Researcher: The target is a putative tail protein from Mycolicibacterium sp.

Target sequence: MMTFKKDPGEKLDYAFDWDDDTQGPYLESGETISASAWVVPSGITEVSASYTDTITKIWLSGGTEGTSYELENTITTSEGRIVVRSFIVVVEER

Starting nanobody, numbered sequentially like the target: QVQLQESGGGLVQPGGSLRLSCAASGDTSRVNLVGWYRQAPGHQRELVAVKANRGIWAYTESVKGRFTISRDNARKMVYLQMNSLKPEDTAVYYCNAENIDYDDDDDDNFDYWGQGTQVTVSS

The predicted pose of the binder on its target:
Amino acid sequence: MMTFKKDPGEKLDYAFDWDDDTQGPYLESGETISASAWVVPSGITEVSASYTDTITKIWLSGGTEGTSYELENTITTSEGRIVVRSFIVVVEER
Amino acid sequence: QVQLQESGGGLVQPGGSLRLSCAASGDTSRVNLVGWYRQAPGHQRELVAVKANRGIWAYTESVKGRFTISRDNARKMVYLQMNSLKPEDTAVYYCNAENIDYDDDDDDNFDYWGQGTQVTVSS
Repeated sequence: MMTFKKDPGEKLDYAFDWDDDTQGPYLESGETISASAWVVPSGITEVSASYTDTITKIWLSGGTEGTSYELENTITTSEGRIVVRSFIVVVEER
Repeated sequence: QVQLQESGGGLVQPGGSLRLSCAASGDTSRVNLVGWYRQAPGHQRELVAVKANRGIWAYTESVKGRFTISRDNARKMVYLQMNSLKPEDTAVYYCNAENIDYDDDDDDNFDYWGQGTQVTVSS
């Protein structure tokens, strides 16, 4: 599970490429994202979220110094699959 | 150990472009996160862009749509393509390489930095 560092004052976008095949793609050839949802823990703010056929994105702001937040993204695909990915943001003042 | 060497900085006019390069040497097989940070005089070092394995990346808002991080594993290179440069982008840019993994023993974690390359955007 990947971990990123963030300052409380920064606003950053984070993205998953679901068709990236570095570790094996999550989508089959021609399969696309038909829905995307994020679970965002209390204490960090989802500014916005969006997706394309293969990429999901979330803009995050805020967070409390010294706190780790697990962001969970669930997609539904064009073939009806439900797939989940997560990453962690550790908030530290810079 | 991993050593990082940045290049490609310089003086450029507003609206111009630069491509920063970061050459990695040593054992890069366990690097799972690469990134670019910058520091202007009187400011803290700030994240510009990071790219992780498994198709995940992040950018700071001030560079969104203008900068692109990429990685060439075969050449052990990390790049930052910088377009539509603004005076506010003036800083020393640092390359970063990390191995951070929650699911493994933490004594394999590491964090390496280059010496920095100056980017100056002025007319």

Modeller: All the structures and binding effects here come from computation rather than measurement.

Researcher: What does R54K+I56P+D101N do, across the binder's CDR2 and CDR3?

Modeller: It ranks worse than the starting design, which remains the current lead. Neither has a reliable predicted placement on the target, so there are no contacts to explain the difference.

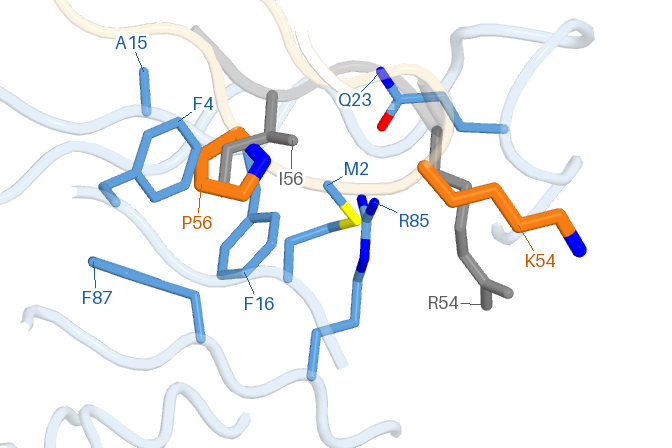
I56P and R54K near target Phe4, Phe16 and Arg85, with old side chains gray, new ones orange and target residues blue. Here and below, any dashes link polar atoms that lie close in one sampled model; the text counts only contacts that most of the models share.

Researcher: And I56M by itself?

Modeller: That is predicted to be helpful, and it becomes the current lead. The nanobody now settles into a defined position, with its Met56 against target Met2, Phe4, Tyr14, Phe16 and Phe87. Methionine is unbranched and flexible, so it may fit among these aromatic rings more easily than isoleucine.

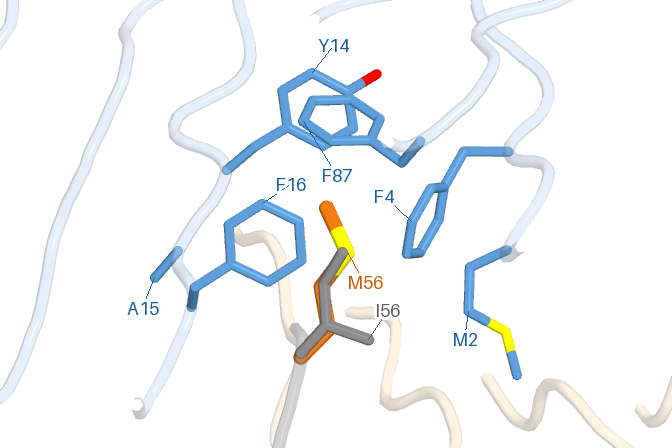
I56M among target Met2, Phe4, Tyr14, Phe16 and Phe87.

Researcher: What about V50F+Y59L in CDR2, together with Y102F in CDR3?

Modeller: This variant ranks far worse and is dropped. In the current lead, binder Val50 rests on target Phe4, Tyr59 pairs its backbone with target Asp13, and Tyr102 touches target Thr3 and Val90. Afterwards the placement is uncertain. A ring at position 50 might crowd Phe4, but the substitutions cannot be separated.

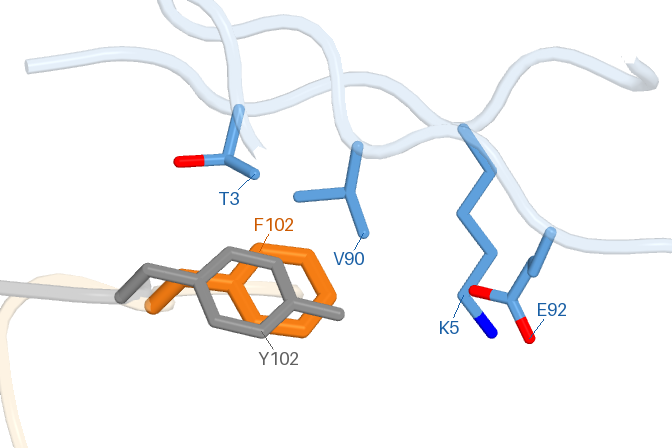
Y102F beside target Thr3, Lys5 and Val90.

Researcher: How does V31I+W57Y+A58V fare?

Modeller: It ranks better, and all three substitutions are carried forward. Binder position 31, in CDR1, has no consistent target contact either way. Tyr57 keeps the tryptophan's packing and backbone hydrogen bond with target Ala15 but gives up target Asp17 and Ile55. Where binder Ala58 reached only target Tyr14, Val58 also meets Phe4 and Leu12. Fuller hydrophobic packing is a plausible reason, though no variant isolates it.

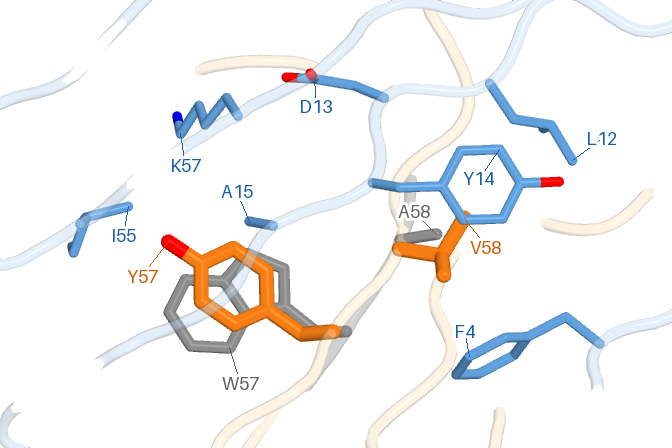
W57Y and A58V beside target Phe4, Leu12, Tyr14 and Ala15.

Researcher: And N53S+R54F+Y59N, all in CDR2?

Modeller: The set is predicted to be very harmful. Binder position 53 loses its faint contact with target Met2 and Gln23. Phe54 leans on Gln23 and keeps the backbone hydrogen bond to target Arg85, while Asn59 still pairs with target Asp13. Elsewhere, binder Leu47 loses its backbone bond to target Glu10, and a little new packing appears. These modest shifts hardly explain so large a drop.

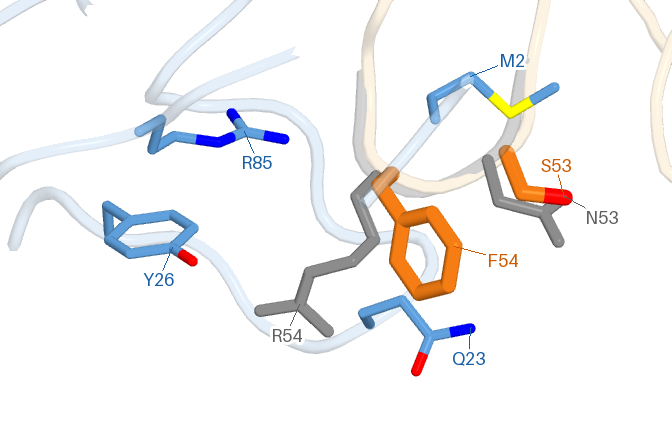
R54F and N53S near target Met2, Gln23 and Arg85.

Researcher: What happens with I100L in CDR3?

Modeller: It is predicted to be harmless but no improvement, so Ile100 stays. The isoleucine only grazes target Met2, whereas leucine lies against target Lys5. This spot seems to accept either hydrophobic shape.

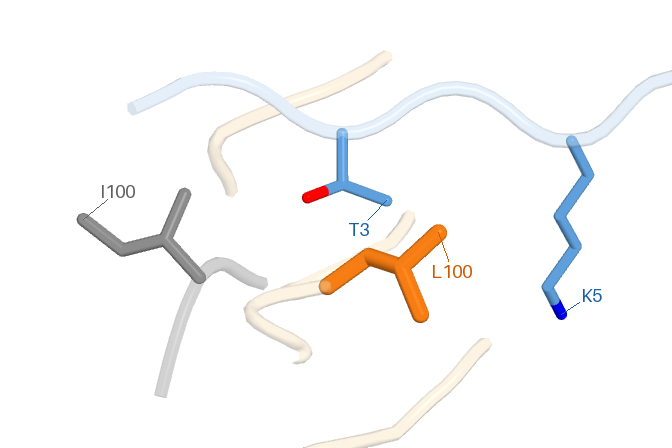
I100L near target Thr3 and Lys5, with the old binder laid onto the new pose.

Researcher: And A52V+G55I+Y59H in CDR2?

Modeller: That ranks far worse, and the binding position becomes unclear. Before, binder Ala52 touches target Met2 and Phe4, while Gly55 and Tyr59 pair backbones with target Asp17 and Asp13. Branching close to the backbone at 52 or 55 could disturb that arrangement, but no single substitution can be blamed.

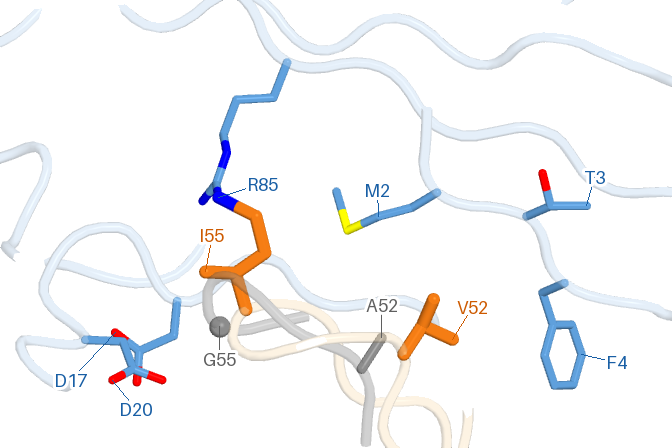
G55I and A52V near target Met2, Phe4 and Asp17.

Researcher: What does M56L do?

Modeller: It is predicted to be harmful, so Met56 is kept. Leucine meets target Phe4, Phe16 and Phe87 as methionine does, and adds Met2, but binder Leu47 loses its bond to target Glu10. Perhaps the branched side chain sits less comfortably and shifts the binder.

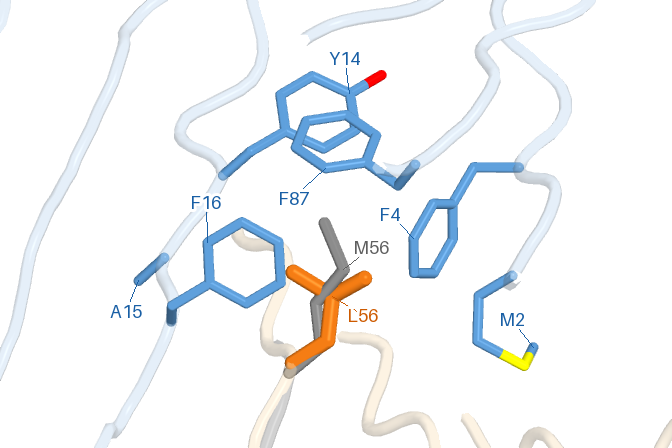
M56L among target Met2, Phe4, Phe16 and Phe87.

Researcher: How about G55E?

Modeller: The variant ranks worse. Binder Glu55 keeps the backbone pairing with target Asp17 and forms a salt bridge with target Arg85, but it also presses against target Asp20. Placing a carboxylate beside another acid may cost more than the salt bridge returns.

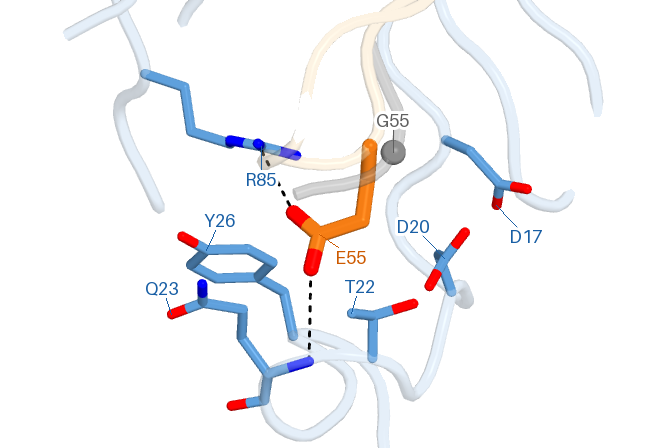
G55E near target Asp17, Asp20 and Arg85.

Researcher: And L33R, in CDR1?

Modeller: The ranking is essentially unchanged, and Leu33 stays. Arginine preserves the packing on target Phe4 and adds a hydrogen bond to the backbone of target Thr3. However, binder Val50 leaves Phe4 and binder Leu47 loses its bond to target Glu10, so gains and losses may cancel.

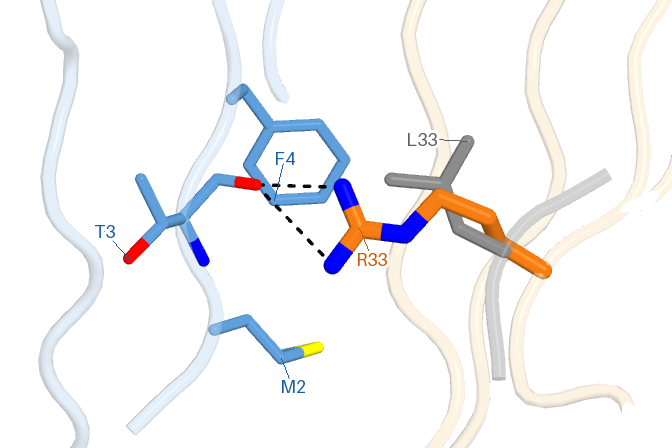
L33R beside target Met2, Thr3 and Phe4.

Researcher: What comes of R54K+Y59L+Y102R?

Modeller: Together they are predicted to be harmful. Binder Lys54 and Leu59 retain their backbone bonds to target Arg85 and Asp13, and Lys54 also touches target Gln23. Arg102 lacks the tyrosine's contact with target Thr3, and binder Leu47 again parts from target Glu10. Either loss could contribute.

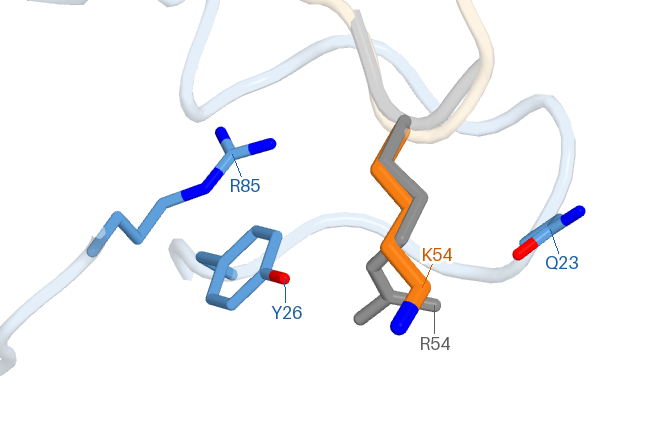
R54K near target Gln23, Tyr26 and Arg85.

Researcher: What about R54S alone?

Modeller: It ranks worse, so Arg54 remains. Serine makes the same backbone hydrogen bond to target Arg85, and binder Leu33 gains contact with target Met2. The contacts do not account for the decline.

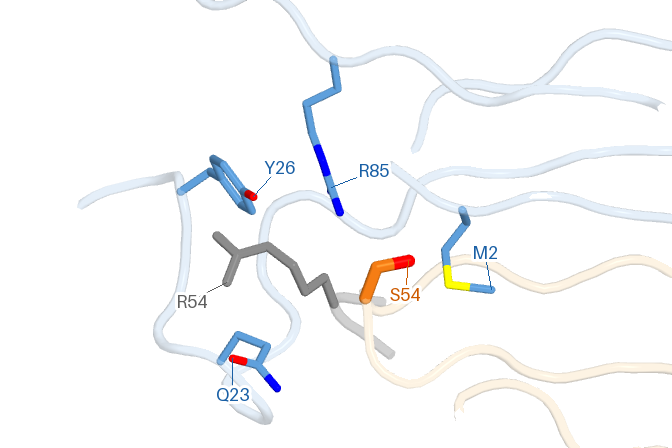
R54S near target Gln23, Tyr26 and Arg85.

Researcher: And G55M?

Modeller: This ranks far better and becomes the current lead. Glycine offers only backbone pairing with target Asp17. Binder Met55 keeps that, lies against target Phe16, Trp18 and Tyr26, and adds a backbone hydrogen bond to target Asp20. Farther away, binder Gln44 bonds to target Asp7, although binder Ala52 leaves target Phe4 and binder Arg54 loses its bond to target Arg85. The likely gain is an uncharged, flexible side chain covering aromatic surface that glycine leaves bare.

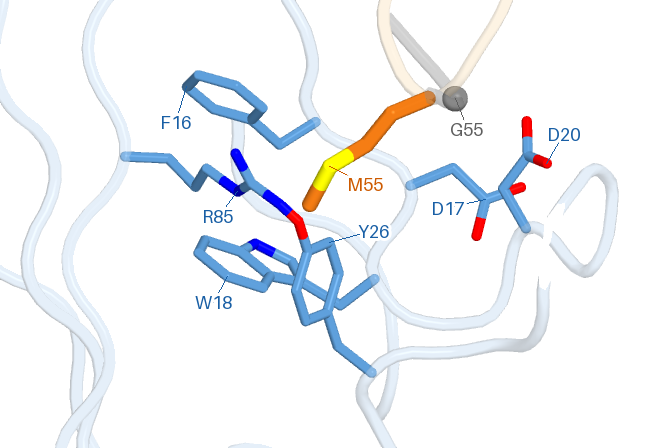
G55M beside target Phe16, Asp17, Trp18, Asp20 and Tyr26.

Researcher: How does L33F+Y57L+Y59E compare?

Modeller: It is predicted to be strongly harmful, and no dependable placement remains. In the current lead, binder Leu33 covers target Met2 and Phe4, while Tyr57 and Tyr59 pair with the target strand at Ala15 and Asp13. Glu59 could be repelled by Asp13, or Phe33 could be too bulky, but both are guesses.

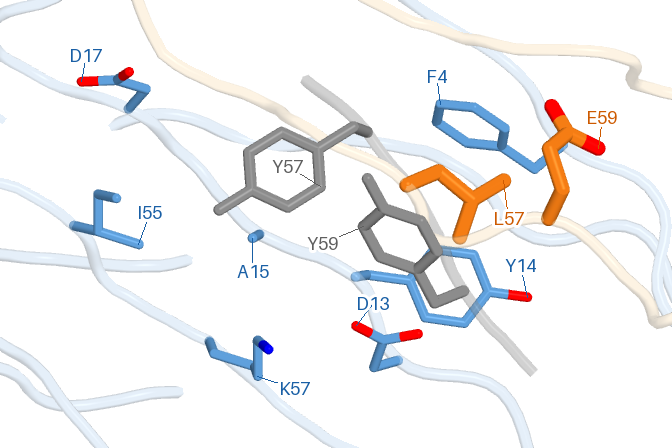
Y57L and Y59E along target Asp13, Tyr14 and Ala15.

Researcher: And L33Y on its own?

Modeller: That ranks far worse. Binder Tyr33 keeps target Phe4 and trades Met2 for packing and a hydrogen bond at Thr3. Binder Lys51 gains a salt bridge with target Asp20, but binder Gln44, Leu47 and Ile100 lose contacts with target Asp7, Glu10 and Thr3. Since flexible arginine is tolerated here, the rigid ring may be what pushes the interface out of line.

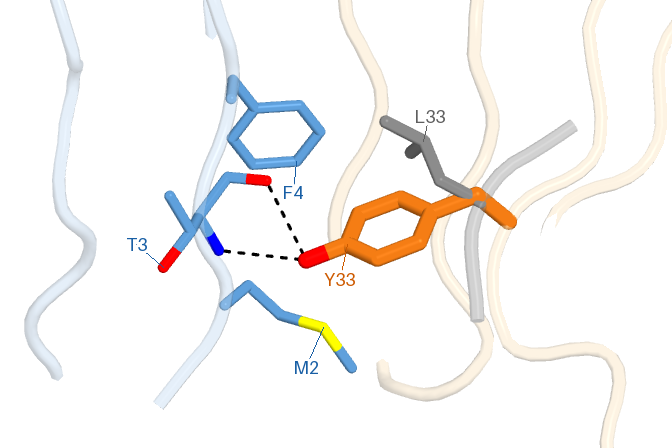
L33Y beside target Met2, Thr3 and Phe4.

Researcher: What does M55Y do?

Modeller: Its predicted effect is harmful, so Met55 stays. Tyrosine keeps target Phe16 and the pairing with Asp17, but lies against Asp20 and Arg85 instead of Trp18 and Tyr26. The backbone bond to Asp20 disappears too. The ring apparently cannot follow methionine's path into the aromatic patch.

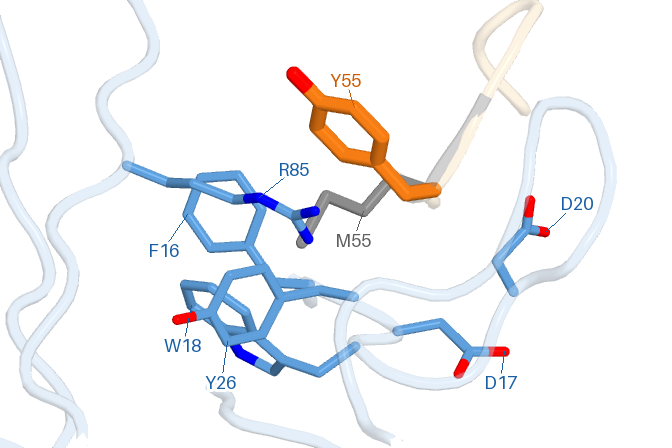
M55Y near target Phe16, Trp18, Asp20, Tyr26 and Arg85.

Researcher: What about M56V+V58H+I100T?

Modeller: The combination ranks far worse, with no trustworthy placement. It shortens binder Met56, which contacts target Phe4, Phe16 and Phe87. It also puts polar groups in place of Val58, on target Phe4, Leu12 and Tyr14, and Ile100, on target Thr3 and Lys5. Weakened hydrophobic packing probably matters, though each substitution's share is unknown.

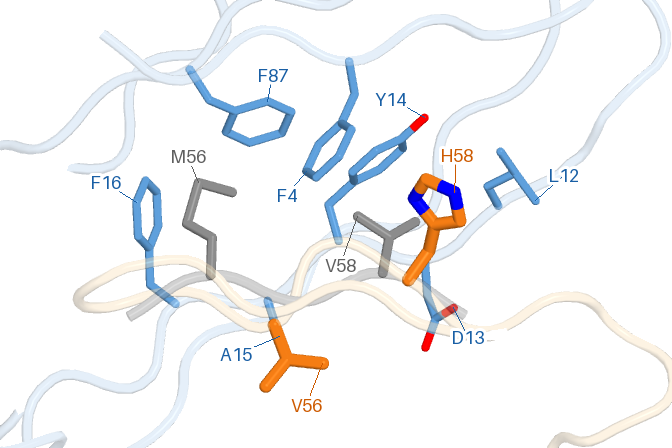
M56V and V58H among target Phe4, Leu12, Tyr14, Phe16 and Phe87.

Researcher: And M56L, now with Met55 beside it?

Modeller: Here it is predicted to be very harmful. Methionine's packing on target Phe4, Phe16 and Phe87 gives way to an uncertain placement altogether. Leucine ranks below methionine in both backgrounds, suggesting that shape matters as well as hydrophobicity.

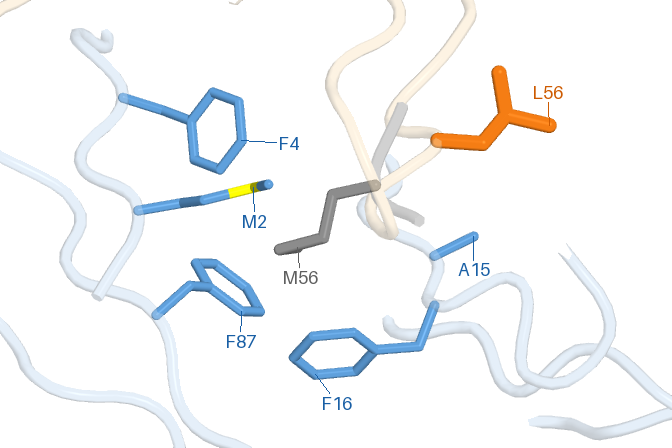
M56L near target Phe4, Phe16 and Phe87.

Researcher: How does M56W fare?

Modeller: It ranks far worse. Binder Trp56 touches the same phenylalanines plus target Met2 and Ala15, yet binder Gln44, Leu47 and Met55 lose hydrogen bonds to target Asp7, Glu10 and Asp20. The large ring may wedge the partners out of register despite its extra contacts.

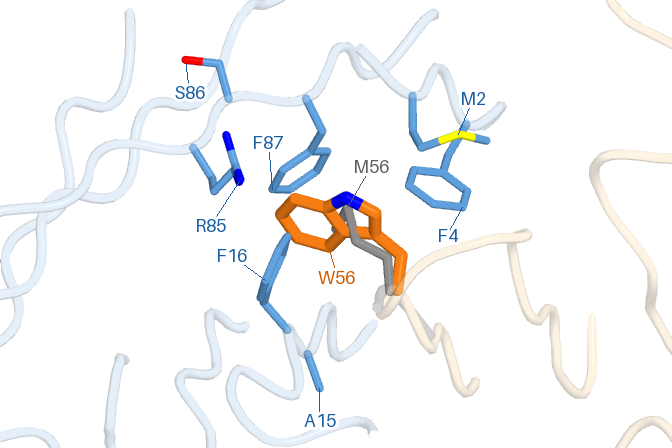
M56W among target Met2, Phe4, Ala15, Phe16 and Phe87.

Researcher: Which design is best overall?

Modeller: The one carrying V31I+G55M+I56M+W57Y+A58V. It ranks far better than the start and has a confidently predicted interface.

Final sequence: QVQLQESGGGLVQPGGSLRLSCAASGDTSRINLVGWYRQAPGHQRELVAVKANRMMYVYTESVKGRFTISRDNARKMVYLQMNSLKPEDTAVYYCNAENIDYDDDDDDNFDYWGQGTQVTVSS

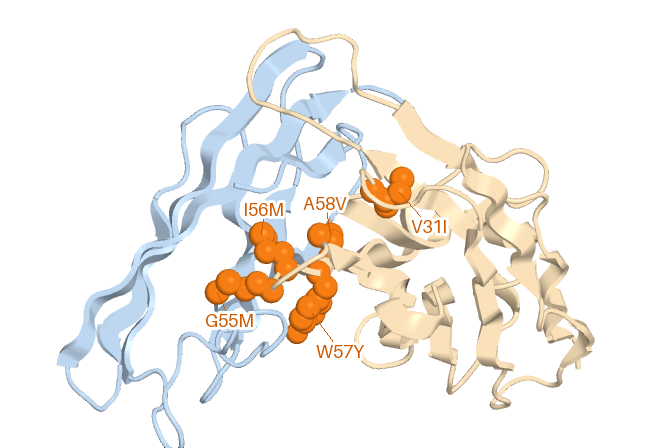
The whole final complex, with the target pale blue, the binder pale orange and side chains that differ from the start as orange spheres.

Researcher: So what does this target want from a binder?

Modeller: The predictions favor a CDR2 that runs alongside a target strand. Binder positions 55, 57 and 59 pair backbones with target Asp17, Ala15 and Asp13, and framework Glu61 extends the pairing to target Lys11.

From that segment, flexible hydrophobic side chains should reach the aromatic surface. Methionine is favored at 55, against target Phe16, Trp18 and Tyr26, and at 56, against target Phe4, Phe16 and Phe87. Valine at 58 suits target Phe4, Leu12 and Tyr14, though it is supported only as part of a combination. Binder Leu33, Val50 and Ala52 cover target Met2 and Phe4. Around the edge, binder Gln44 and Leu47 hydrogen-bond to target Asp7 and Glu10, while binder Glu61 and Glu98 form salt bridges with target Lys11 and Lys5.

The predictions disfavor tyrosine at binder position 33, serine at 54, glutamate or tyrosine at 55, and branched or bulky residues at 56. Keeping Tyr59 is prudent, although its replacements all come with other substitutions. An extra hydrogen bond or salt bridge is not enough by itself: the favored designs fill the aromatic patches while preserving the backbone pairing.